# Stepwise changes to a nanobody against a bacterial glycosyltransferase

The target is a bacterial glycosyltransferase, possibly a single domain of it.

Target sequence: MIRVICVCTGTKYDEWYVDNLKHMIDTYSGIKYDKFEVMRENRYDDERGVFNKLLIFEKFKDGQNIYFDLDILIKGDVNNFLRKDFTLCSAWWRPEYHTPLNSSIMSWQGDNSWIHDEFMKDPEYNLFKYRRGMDQFIYENIKDYKLYEESDGFCSIQTINYEYDYDIYLFNQRGEDMKKKQLLTANNKFEKPWYEKYFKSNI

Starting nanobody, numbered sequentially along the chain: QVQLQESGGGLVQAGGSLRLSCAASGNTSIIEGTGWYRQAPGKEREFVAGILGRNTFYADSVKGRFTISRDNAKNTVYLQMNSLKPEDTAVYYCAALLEGETDLYWGQGTQVTVSS

Here is the predicted structure of the unmutated complex.
Amino acid sequence: MIRVICVCTGTKYDEWYVDNLKHMIDTYSGIKYDKFEVMRENRYDDERGVFNKLLIFEKFKDGQNIYFDLDILIKGDVNNFLRKDFTLCSAWWRPEYHTPLNSSIMSWQGDNSWIHDEFMKDPEYNLFKYRRGMDQFIYENIKDYKLYEESDGFCSIQTINYEYDYDIYLFNQRGEDMKKKQLLTANNKFEKPWYEKYFKSNI
Amino acid sequence: QVQLQESGGGLVQAGGSLRLSCAASGNTSIIEGTGWYRQAPGKEREFVAGILGRNTFYADSVKGRFTISRDNAKNTVYLQMNSLKPEDTAVYYCAALLEGETDLYWGQGTQVTVSS
């Protein structure tokens, strides 16, 4: 059983982002999934709500699971992102002061609730300390993970190597750009974004 | 450079109250949050309370008895400690979450002793 998961718990991203993700998965991803799950529980009282994503490990303890943030583009076959060992992104495009991990894509098989259990050892401390979210918490507290690398076919939309043809592009909290009909380009012209054709039309 | 100076510690009888202060100076604009930690002799340093933006956080052992607050005009964070117990005896450390930093930035600590 293959499950595709996303999280929609705040007000930043409306239902179009869920519908758009499902559209891209059904149209481009090549994934033959049994369930598409939208996790909506808002359990952790933090300013950004970024830790509710950890609930997916408590809630989905069987089968093979793949998680996507809502603010991504999928335009090609991504079956190679399905993993049995807990796997998340290397933040290979941002080596400096950023946490070297990114949780925009995650995959695992079976019961990985131990990740959420680690958070529950001191949830108030974790909410305070790891203010930049789940990526920081995982990097500093979790030792048993694998990494997707650039060669697996993903990048940030802000650091594209145009000689490569990636399957997934991360918007990294800039998901509102996905709805824009035109953006100011480096040539100082307003142009239709090249990725718009992959998104579910209209909103 | 940020500097943190704790004050307000001392000796108090069980059931009493103390207010700790953490005064920040220097480049305080990079402070994203401030917390209180404590370390009893022979024990690990543990989280007590934190303030980050408008959110406050408390260890289970102090919820309902301790209150963290912030005075932005004075660049000072307070820990009001009520209904103190002998097990609250520890060195209390102020700690700051700094922009762009992974590790906490620590103050010097202030001793709180609660007698039975």

All structures and binding effects described here come from computer models and are not laboratory measurements.

## Step 1: R54K and L97I

Changing R54 to lysine in the binder's CDR2 and L97 to isoleucine in its CDR3 is predicted to weaken binding. R54 only grazes target E47, and K54 settles against it more fully. L97 lies against both F128, on a target helix, and R131, in the loop that follows, while I97 keeps only the F128 contact.

Isoleucine has the same atoms as leucine but branches closer to the backbone, which may keep it from reaching R131. Because the changes come together, neither can be assigned the loss. The starting design remains the baseline, the best design so far and the one on which the next step builds.

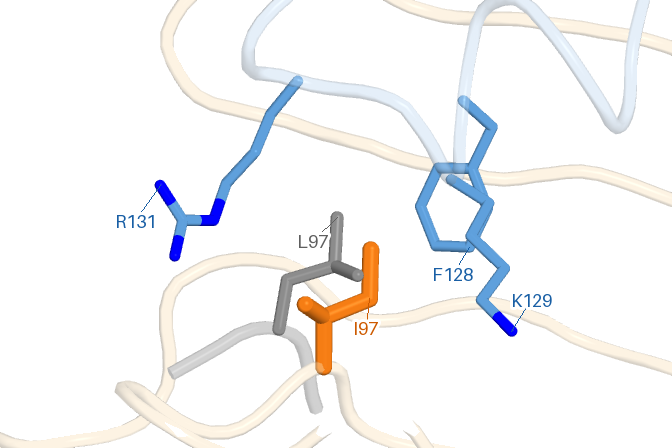
L97I beside target F128, K129 and R131, with the old side chain in gray, the new one in orange and the target's residues in blue. The close-ups each come from a single predicted structure, whose polar contacts are dashed; the description keeps to bonds found in a majority of the models.

## Step 2: E32R and L97V

With E32R in CDR1 and L97V in CDR3, the nanobody is a far poorer predicted binder. In the baseline, binder E32 forms salt bridges with target R131 and R132, and L97 touches F128 and R131. The variant has no reliable modelled position on the target, so its contacts cannot be read.

One change reverses a charge and the other shortens a hydrophobic side chain. Both affect residues that meet R131, and this step alone cannot separate them. Neither is kept.

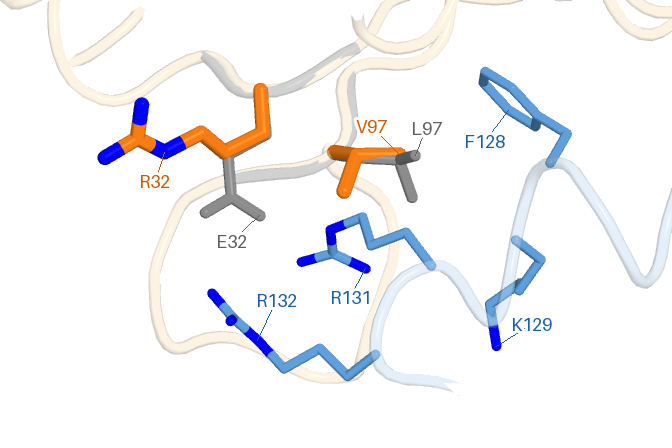
L97V and E32R laid onto the baseline's pose, with target F128, K129, R131 and R132.

## Step 3: E32R

E32R on its own is predicted to weaken binding severely. The original glutamate rests against target R131 and pairs its negative charge with both R131 and R132. With arginine in its place, the model again finds no dependable way to dock the nanobody.

The likely explanation is electrostatic: the change removes the salt bridges and puts a positive charge next to the target's own arginines. The baseline keeps E32.

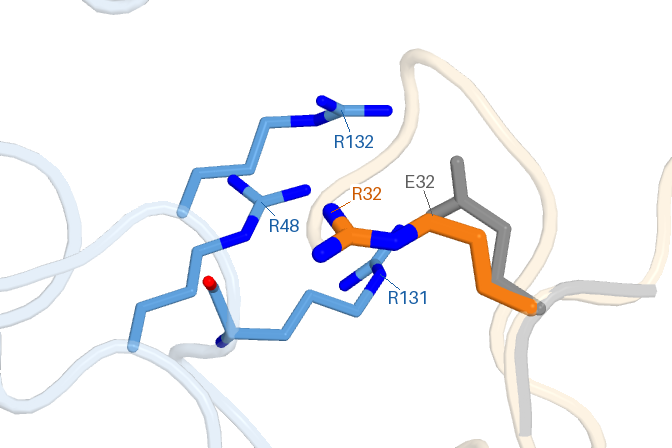
E32R superimposed on the baseline's pose, near target R48, R131 and R132.

## Step 4: G50R

Replacing G50 in CDR2 with arginine gives a much poorer predicted binder. The glycine makes only slight contact with target F128, and the arginine variant cannot be placed with confidence.

A light contact does not always mean there is space to fill. Glycine has no side chain, and that absence may be what lets the F128 ring sit close to the nanobody. A long, charged arginine would probably crowd it. G50 stays.

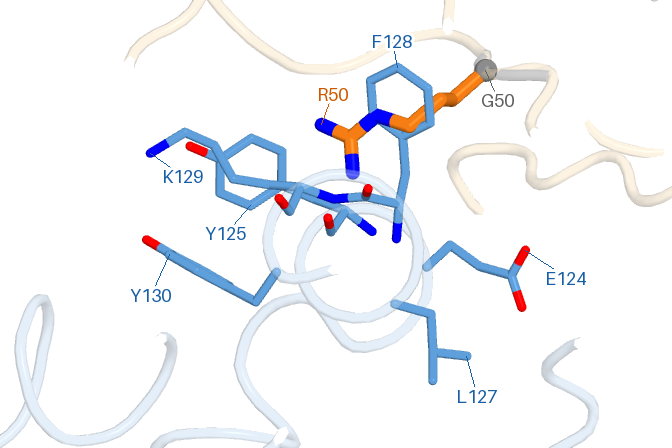
G50R laid onto the baseline's pose, with the target stretch from E124 to Y130, including F128.

## Step 5: G33T

G33T, in CDR1, is predicted to weaken binding sharply. Like G50, binder G33 just brushes target F128, and the substitution leaves the arrangement of the complex uncertain.

Threonine is fairly small, so there may be very little room here. Alternatively, CDR1 may need a backbone shape that glycine adopts easily and a branched residue does not. The contacts do not distinguish these ideas, and the change is dropped.

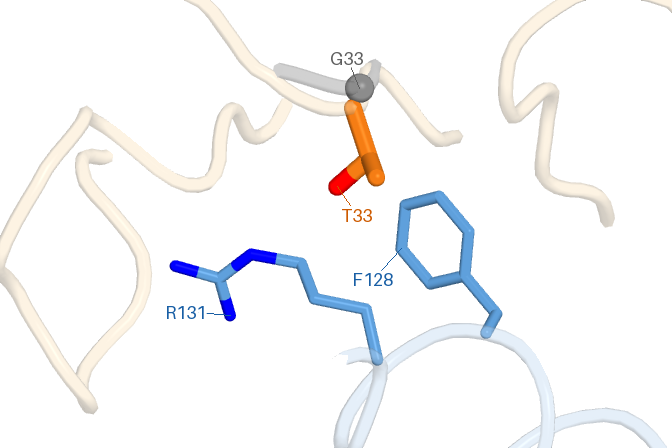
G33T overlaid on the baseline's pose, beside target F128 and R131.

## Step 6: L52P and F57I

The CDR2 pair L52P and F57I makes a far poorer predicted binder. In the baseline, L52 leans on target R131, while the F57 ring lies across E124, L127 and F128 on the target helix. No trustworthy pose emerges for the variant.

Proline restricts the backbone and removes its hydrogen bond donor, and isoleucine cannot offer the flat face of a ring. Either could be responsible. The baseline is unchanged.

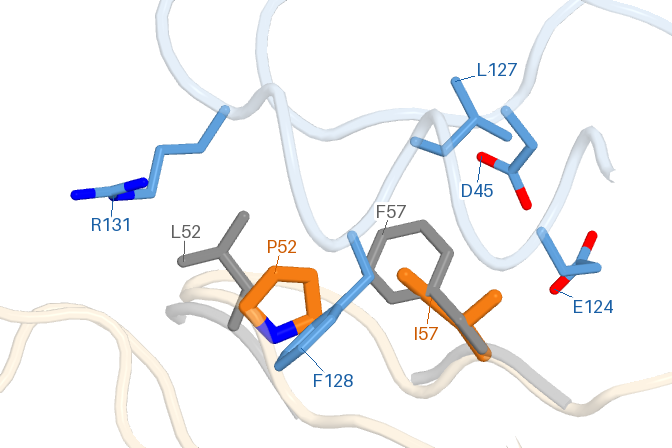
L52P and F57I laid onto the baseline's pose, with target D45, E124, L127, F128 and R131.

## Step 7: L97V

Made alone, L97V is predicted to weaken binding greatly. Binder L97 spans target F128 and R131, whereas the valine variant has no well-defined binding position.

Valine is still hydrophobic, but it is shorter and branches next to the backbone, which suggests that length and shape matter here. Together with step 3, this shows that each change in step 2 is enough to cause a large predicted loss. L97 is retained.

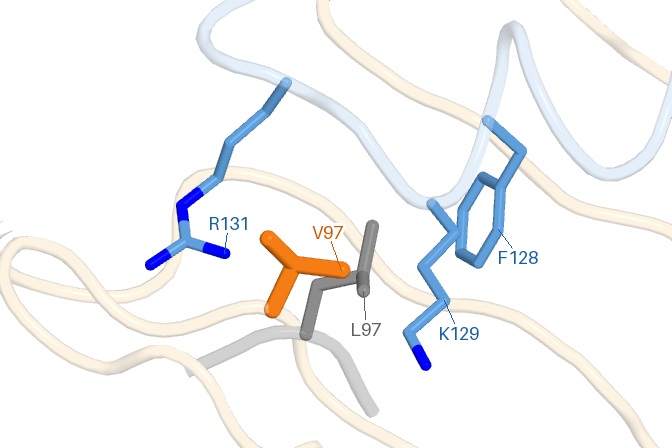
L97V with target F128, K129 and R131.

## Step 8: G35F

Putting phenylalanine in place of G35 in CDR1 yields a much poorer predicted binder. G35 is another glycine at the edge of contact with target F128, and the model cannot settle on a complex for the variant.

An added ring might in principle stack with F128, but here it more plausibly competes for the same space. The results at binder positions 33, 35 and 50 suggest that these glycines leave a hollow for the target's ring. The baseline keeps them all.

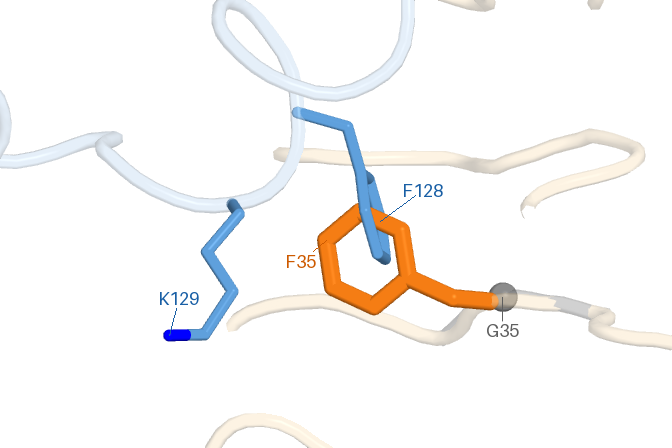
G35F superimposed on the baseline's pose, next to target F128 and K129.

## Step 9: G100Y

G100Y, in CDR3, is predicted to strengthen binding. The glycine only skims target R132, while the new tyrosine reaches Y97 in a different target loop and rests against it.

Aromatic side chains offer each other broad surfaces, and this added contact probably accounts for the gain. Unlike the glycines around F128, position 100 appears to have open space beside it and a partner within reach. The G100Y design becomes the baseline.

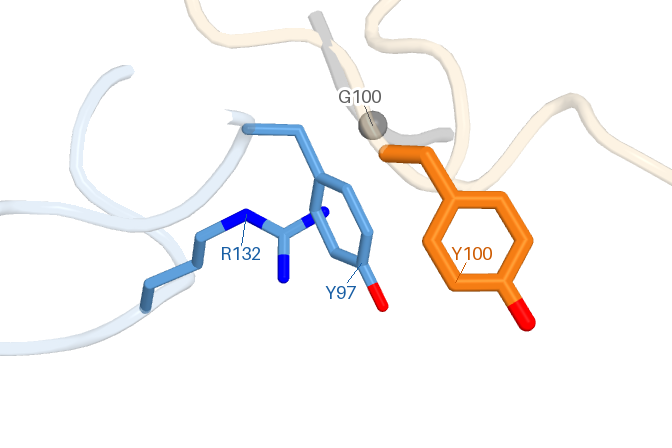
G100Y with target Y97 and R132.

## Step 10: L52M and F57W

Introducing L52M and F57W in CDR2 is predicted to weaken binding by a wide margin. Baseline L52 contacts target R131, and F57 covers E124, L127 and F128. With methionine and tryptophan in these positions, the docking is too uncertain to interpret.

Both changes preserve general chemical character, yet methionine is longer and more flexible than leucine, and tryptophan is bulkier than phenylalanine. A close fit may leave little tolerance for one or both. Neither is carried forward.

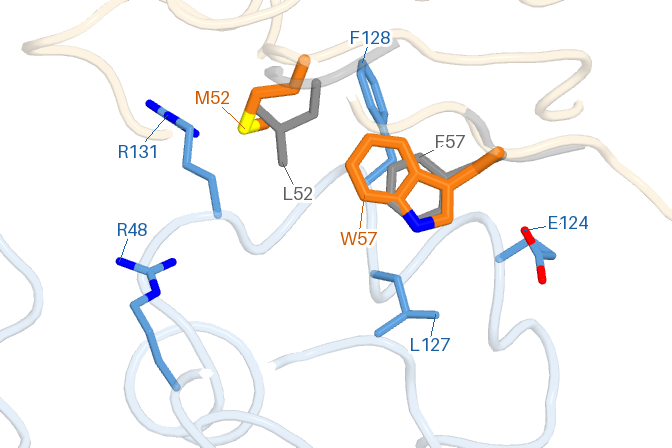
F57W and L52M with target R48, E124, L127, F128 and R131.

## Step 11: R54N

R54N, in CDR2, leaves predicted binding about the same. In this baseline the arginine makes only marginal contact with target E47, and the asparagine has no persistent contact with the target.

Opposite charges near each other need not contribute much, particularly if they are exposed to water. R54 appears to add little at this stage. With no gain from the change, it stays in the baseline.

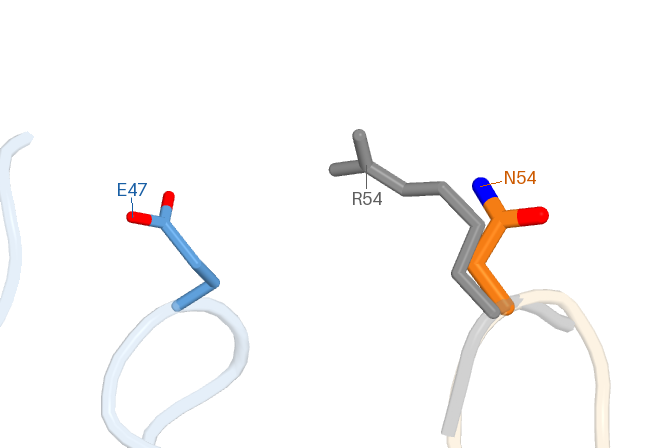
R54N beside target E47.

## Step 12: N55L and T102R

Combining N55L in CDR2 with T102R in CDR3 produces a better predicted binder. N55 touches target E47 alone, whereas L55 lies along D46, E47 and R48. At binder position 102, the backbone hydrogen bond to target K129 persists, and the arginine also reaches Y139 on a target helix. Elsewhere, binder E99 gains a backbone hydrogen bond to target R132.

Leucine can nestle against the nonpolar parts of charged side chains, and arginine's long chain and flat tip suit an aromatic neighbour. Both plausibly widen the interface, though their shares of the gain are unknown. The baseline now carries N55L, G100Y and T102R, and in its model R54 forms a salt bridge with target E47.

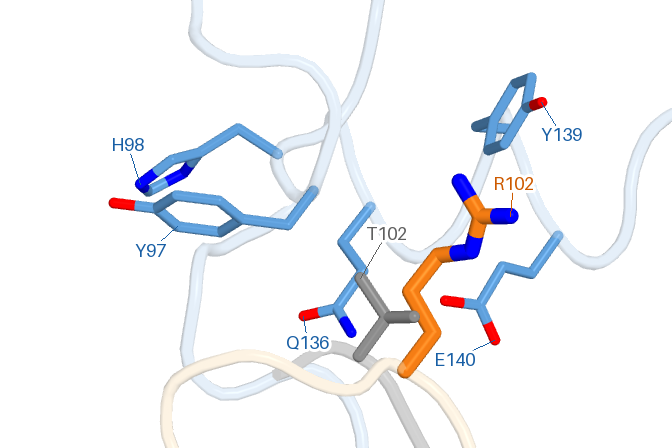
T102R with target Y97, H98, Q136, Y139 and E140.

## Step 13: L97Y

L97Y, in CDR3, is predicted to weaken binding. In the current baseline, the leucine touches target F128, K129 and R131. The tyrosine keeps K129 and R131 but loses F128, which gains a contact with binder framework residue Y37.

Other contacts also slip: binder F47 parts from target E124, L55 parts from target R48, and R102 loses its backbone hydrogen bond to target K129. This spread suggests that the larger ring shifts how the nanobody sits. The baseline keeps its leucine.

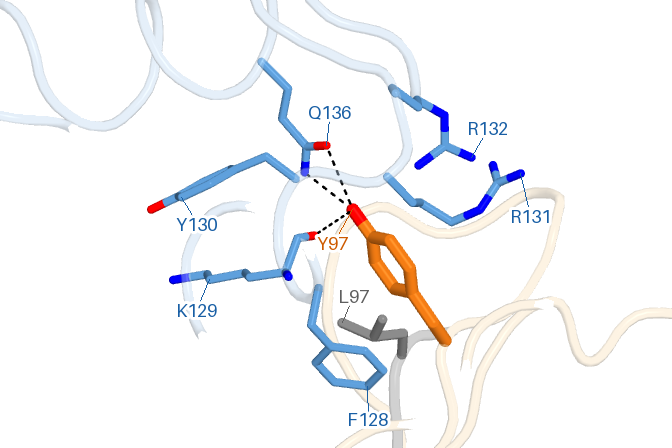
L97Y with target F128, K129, Y130, R131, R132 and Q136.

## Step 14: L97N

With asparagine replacing L97, the nanobody is a poorer predicted binder. The new side chain hydrogen bonds to the backbone of target F128 and to R131, and it still rests against R131. It gives up leucine's close packing with F128 and K129.

Asparagine is near leucine in size but polar. Burying a polar group costs interactions with water, so the new hydrogen bonds may not repay the lost hydrophobic contact. The change is set aside.

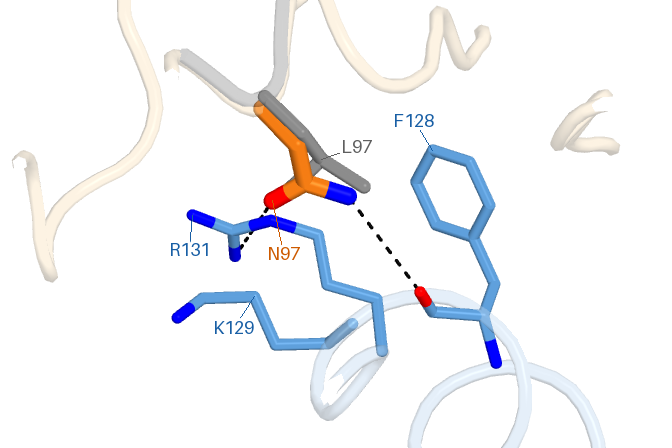
L97N beside target F128, K129 and R131.

## Step 15: F57L

F57L, in CDR2, is predicted to weaken binding substantially. Leucine touches the same target residues as phenylalanine: E124, L127 and F128. The listed losses fall nearby, where binder R54 loses its salt bridge to target E47 and L55 comes away from E47 and R48.

The phenyl ring may both cover the helix more fully and hold CDR2 against the neighbouring target loop. That reading is consistent with steps 6 and 10, although those also alter position 52. Touching the same partners does not guarantee the same fit, and F57 stays.

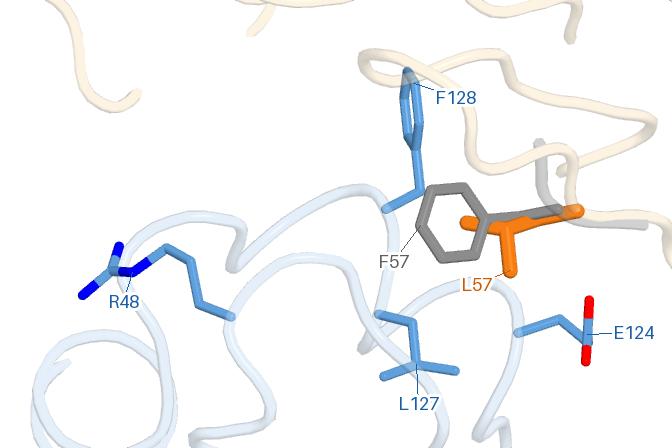
F57L with target R48, E124, L127 and F128.

## Step 16: L97R and Y100F

The CDR3 changes L97R and Y100F give a far poorer predicted binder. Binder R97 forms a salt bridge with target E47, hydrogen bonds to the F128 backbone and lies against R131, but it lacks leucine's packing with F128 and K129. F100 keeps the contact with target Y97.

Meanwhile, binder R54 loses its own salt bridge to E47, L55 leaves target R48, and L98 loses its backbone hydrogen bond to target R131. The other results at position 97 make the arginine the likelier cause, but Y100F is not tested alone. Both changes are discarded.

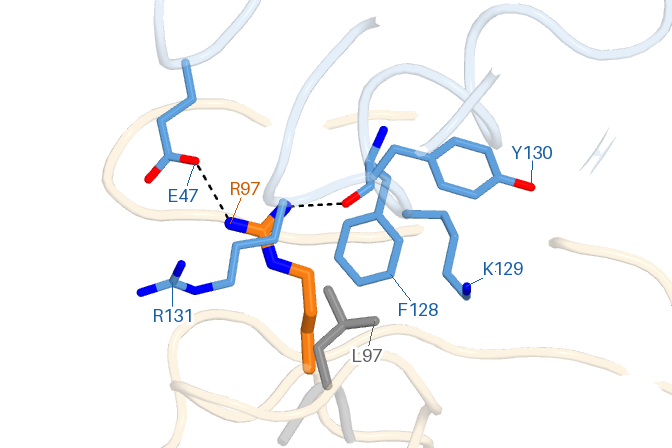
L97R with target E47, F128, K129, Y130 and R131.

## Step 17: L98W

Predicted binding is essentially unchanged by L98W in CDR3. Both leucine and tryptophan hydrogen bond to target R131 through the backbone, which may explain why a much larger side chain is tolerated.

Other contacts rearrange. Binder E101 gains hydrogen bonds to the side chain and backbone of target T99, and its backbone hydrogen bond moves from target R131 to K129. Binder E99 loses its backbone bond to target R132, and framework K63 no longer rests against target E124. These gains and losses seem to cancel, and the baseline keeps L98.

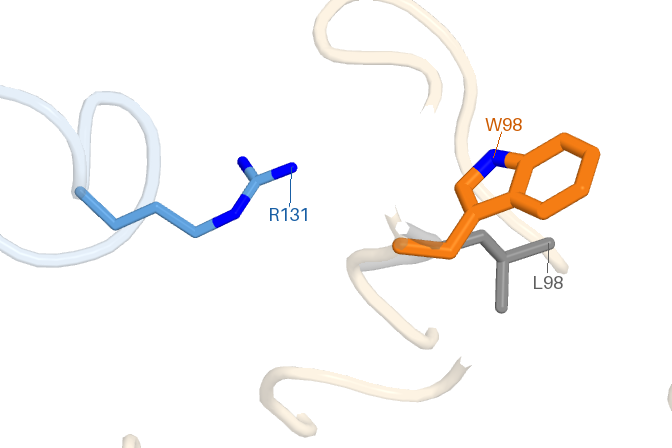
L98W beside target R131.

## Step 18: L55V and Y100H

L55V in CDR2 together with Y100H in CDR3 is predicted to weaken binding. Valine touches only target E47, where leucine also reaches D46 and R48. Histidine still meets target Y97, though with a smaller, more polar ring. The salt bridge from binder R54 to target E47 disappears, as does the backbone hydrogen bond from binder E99 to target R132.

Both changes reduce the surface offered to the target, and either could explain the decline. The baseline stands.

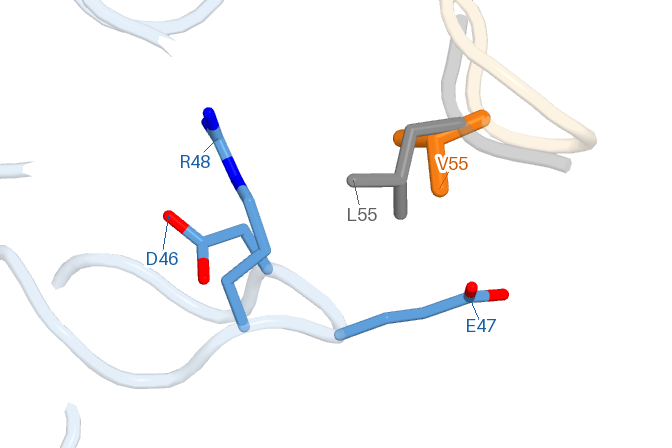
L55V with target D46, E47 and R48.

## The resulting design

The best design overall is the one from step 12, carrying N55L, G100Y and T102R. It is a far better predicted binder than the starting nanobody, and its interface is modelled with moderate confidence.

Final sequence: QVQLQESGGGLVQAGGSLRLSCAASGNTSIIEGTGWYRQAPGKEREFVAGILGRLTFYADSVKGRFTISRDNAKNTVYLQMNSLKPEDTAVYYCAALLEYERDLYWGQGTQVTVSS

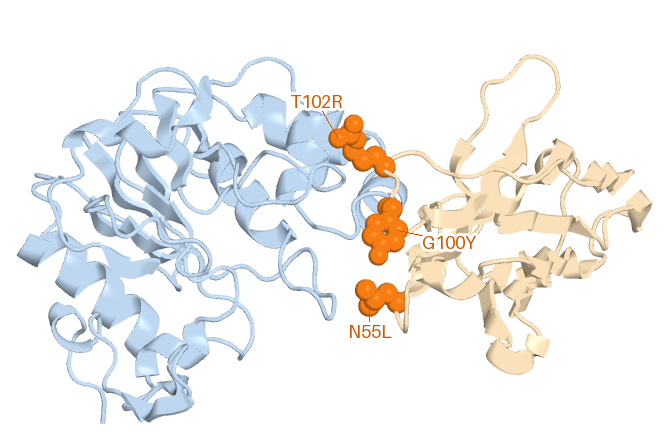
The whole final complex, with the target in pale blue, the binder in pale orange and the side chains that differ from the start as orange spheres.

## What this target wants from a binder

The predictions favor a close fit around the target helix from E124 to K129 and the adjoining R131 and R132. Binder F47, F57 and L97 surround target F128, with phenylalanine preferred at 57 and leucine outperforming every alternative tried at 97. Glycines at 33, 35 and 50 appear to leave the necessary room. Framework Y37 meets target Y125, K63 pairs with target E124, and L104 rests against target K129, although these positions are not varied.

Facing the target's arginines, the models favor a negative charge at binder position 32. L52 adds a nonpolar contact with R131, and CDR3 supplies backbone hydrogen bonds to K129, R131 and R132.

The predicted gains lie around this core: a tyrosine at binder position 100 against target Y97 and, as a pair, a leucine at 55 along target D46 to R48 and an arginine at 102 against target Y139. Positions 54 and 98 each tolerate a substitution without benefit. The predictions argue against filling the space around F128, placing a positive charge at 32, giving up the ring at 57, or trading the hydrophobic fit of L97 for polar bonds.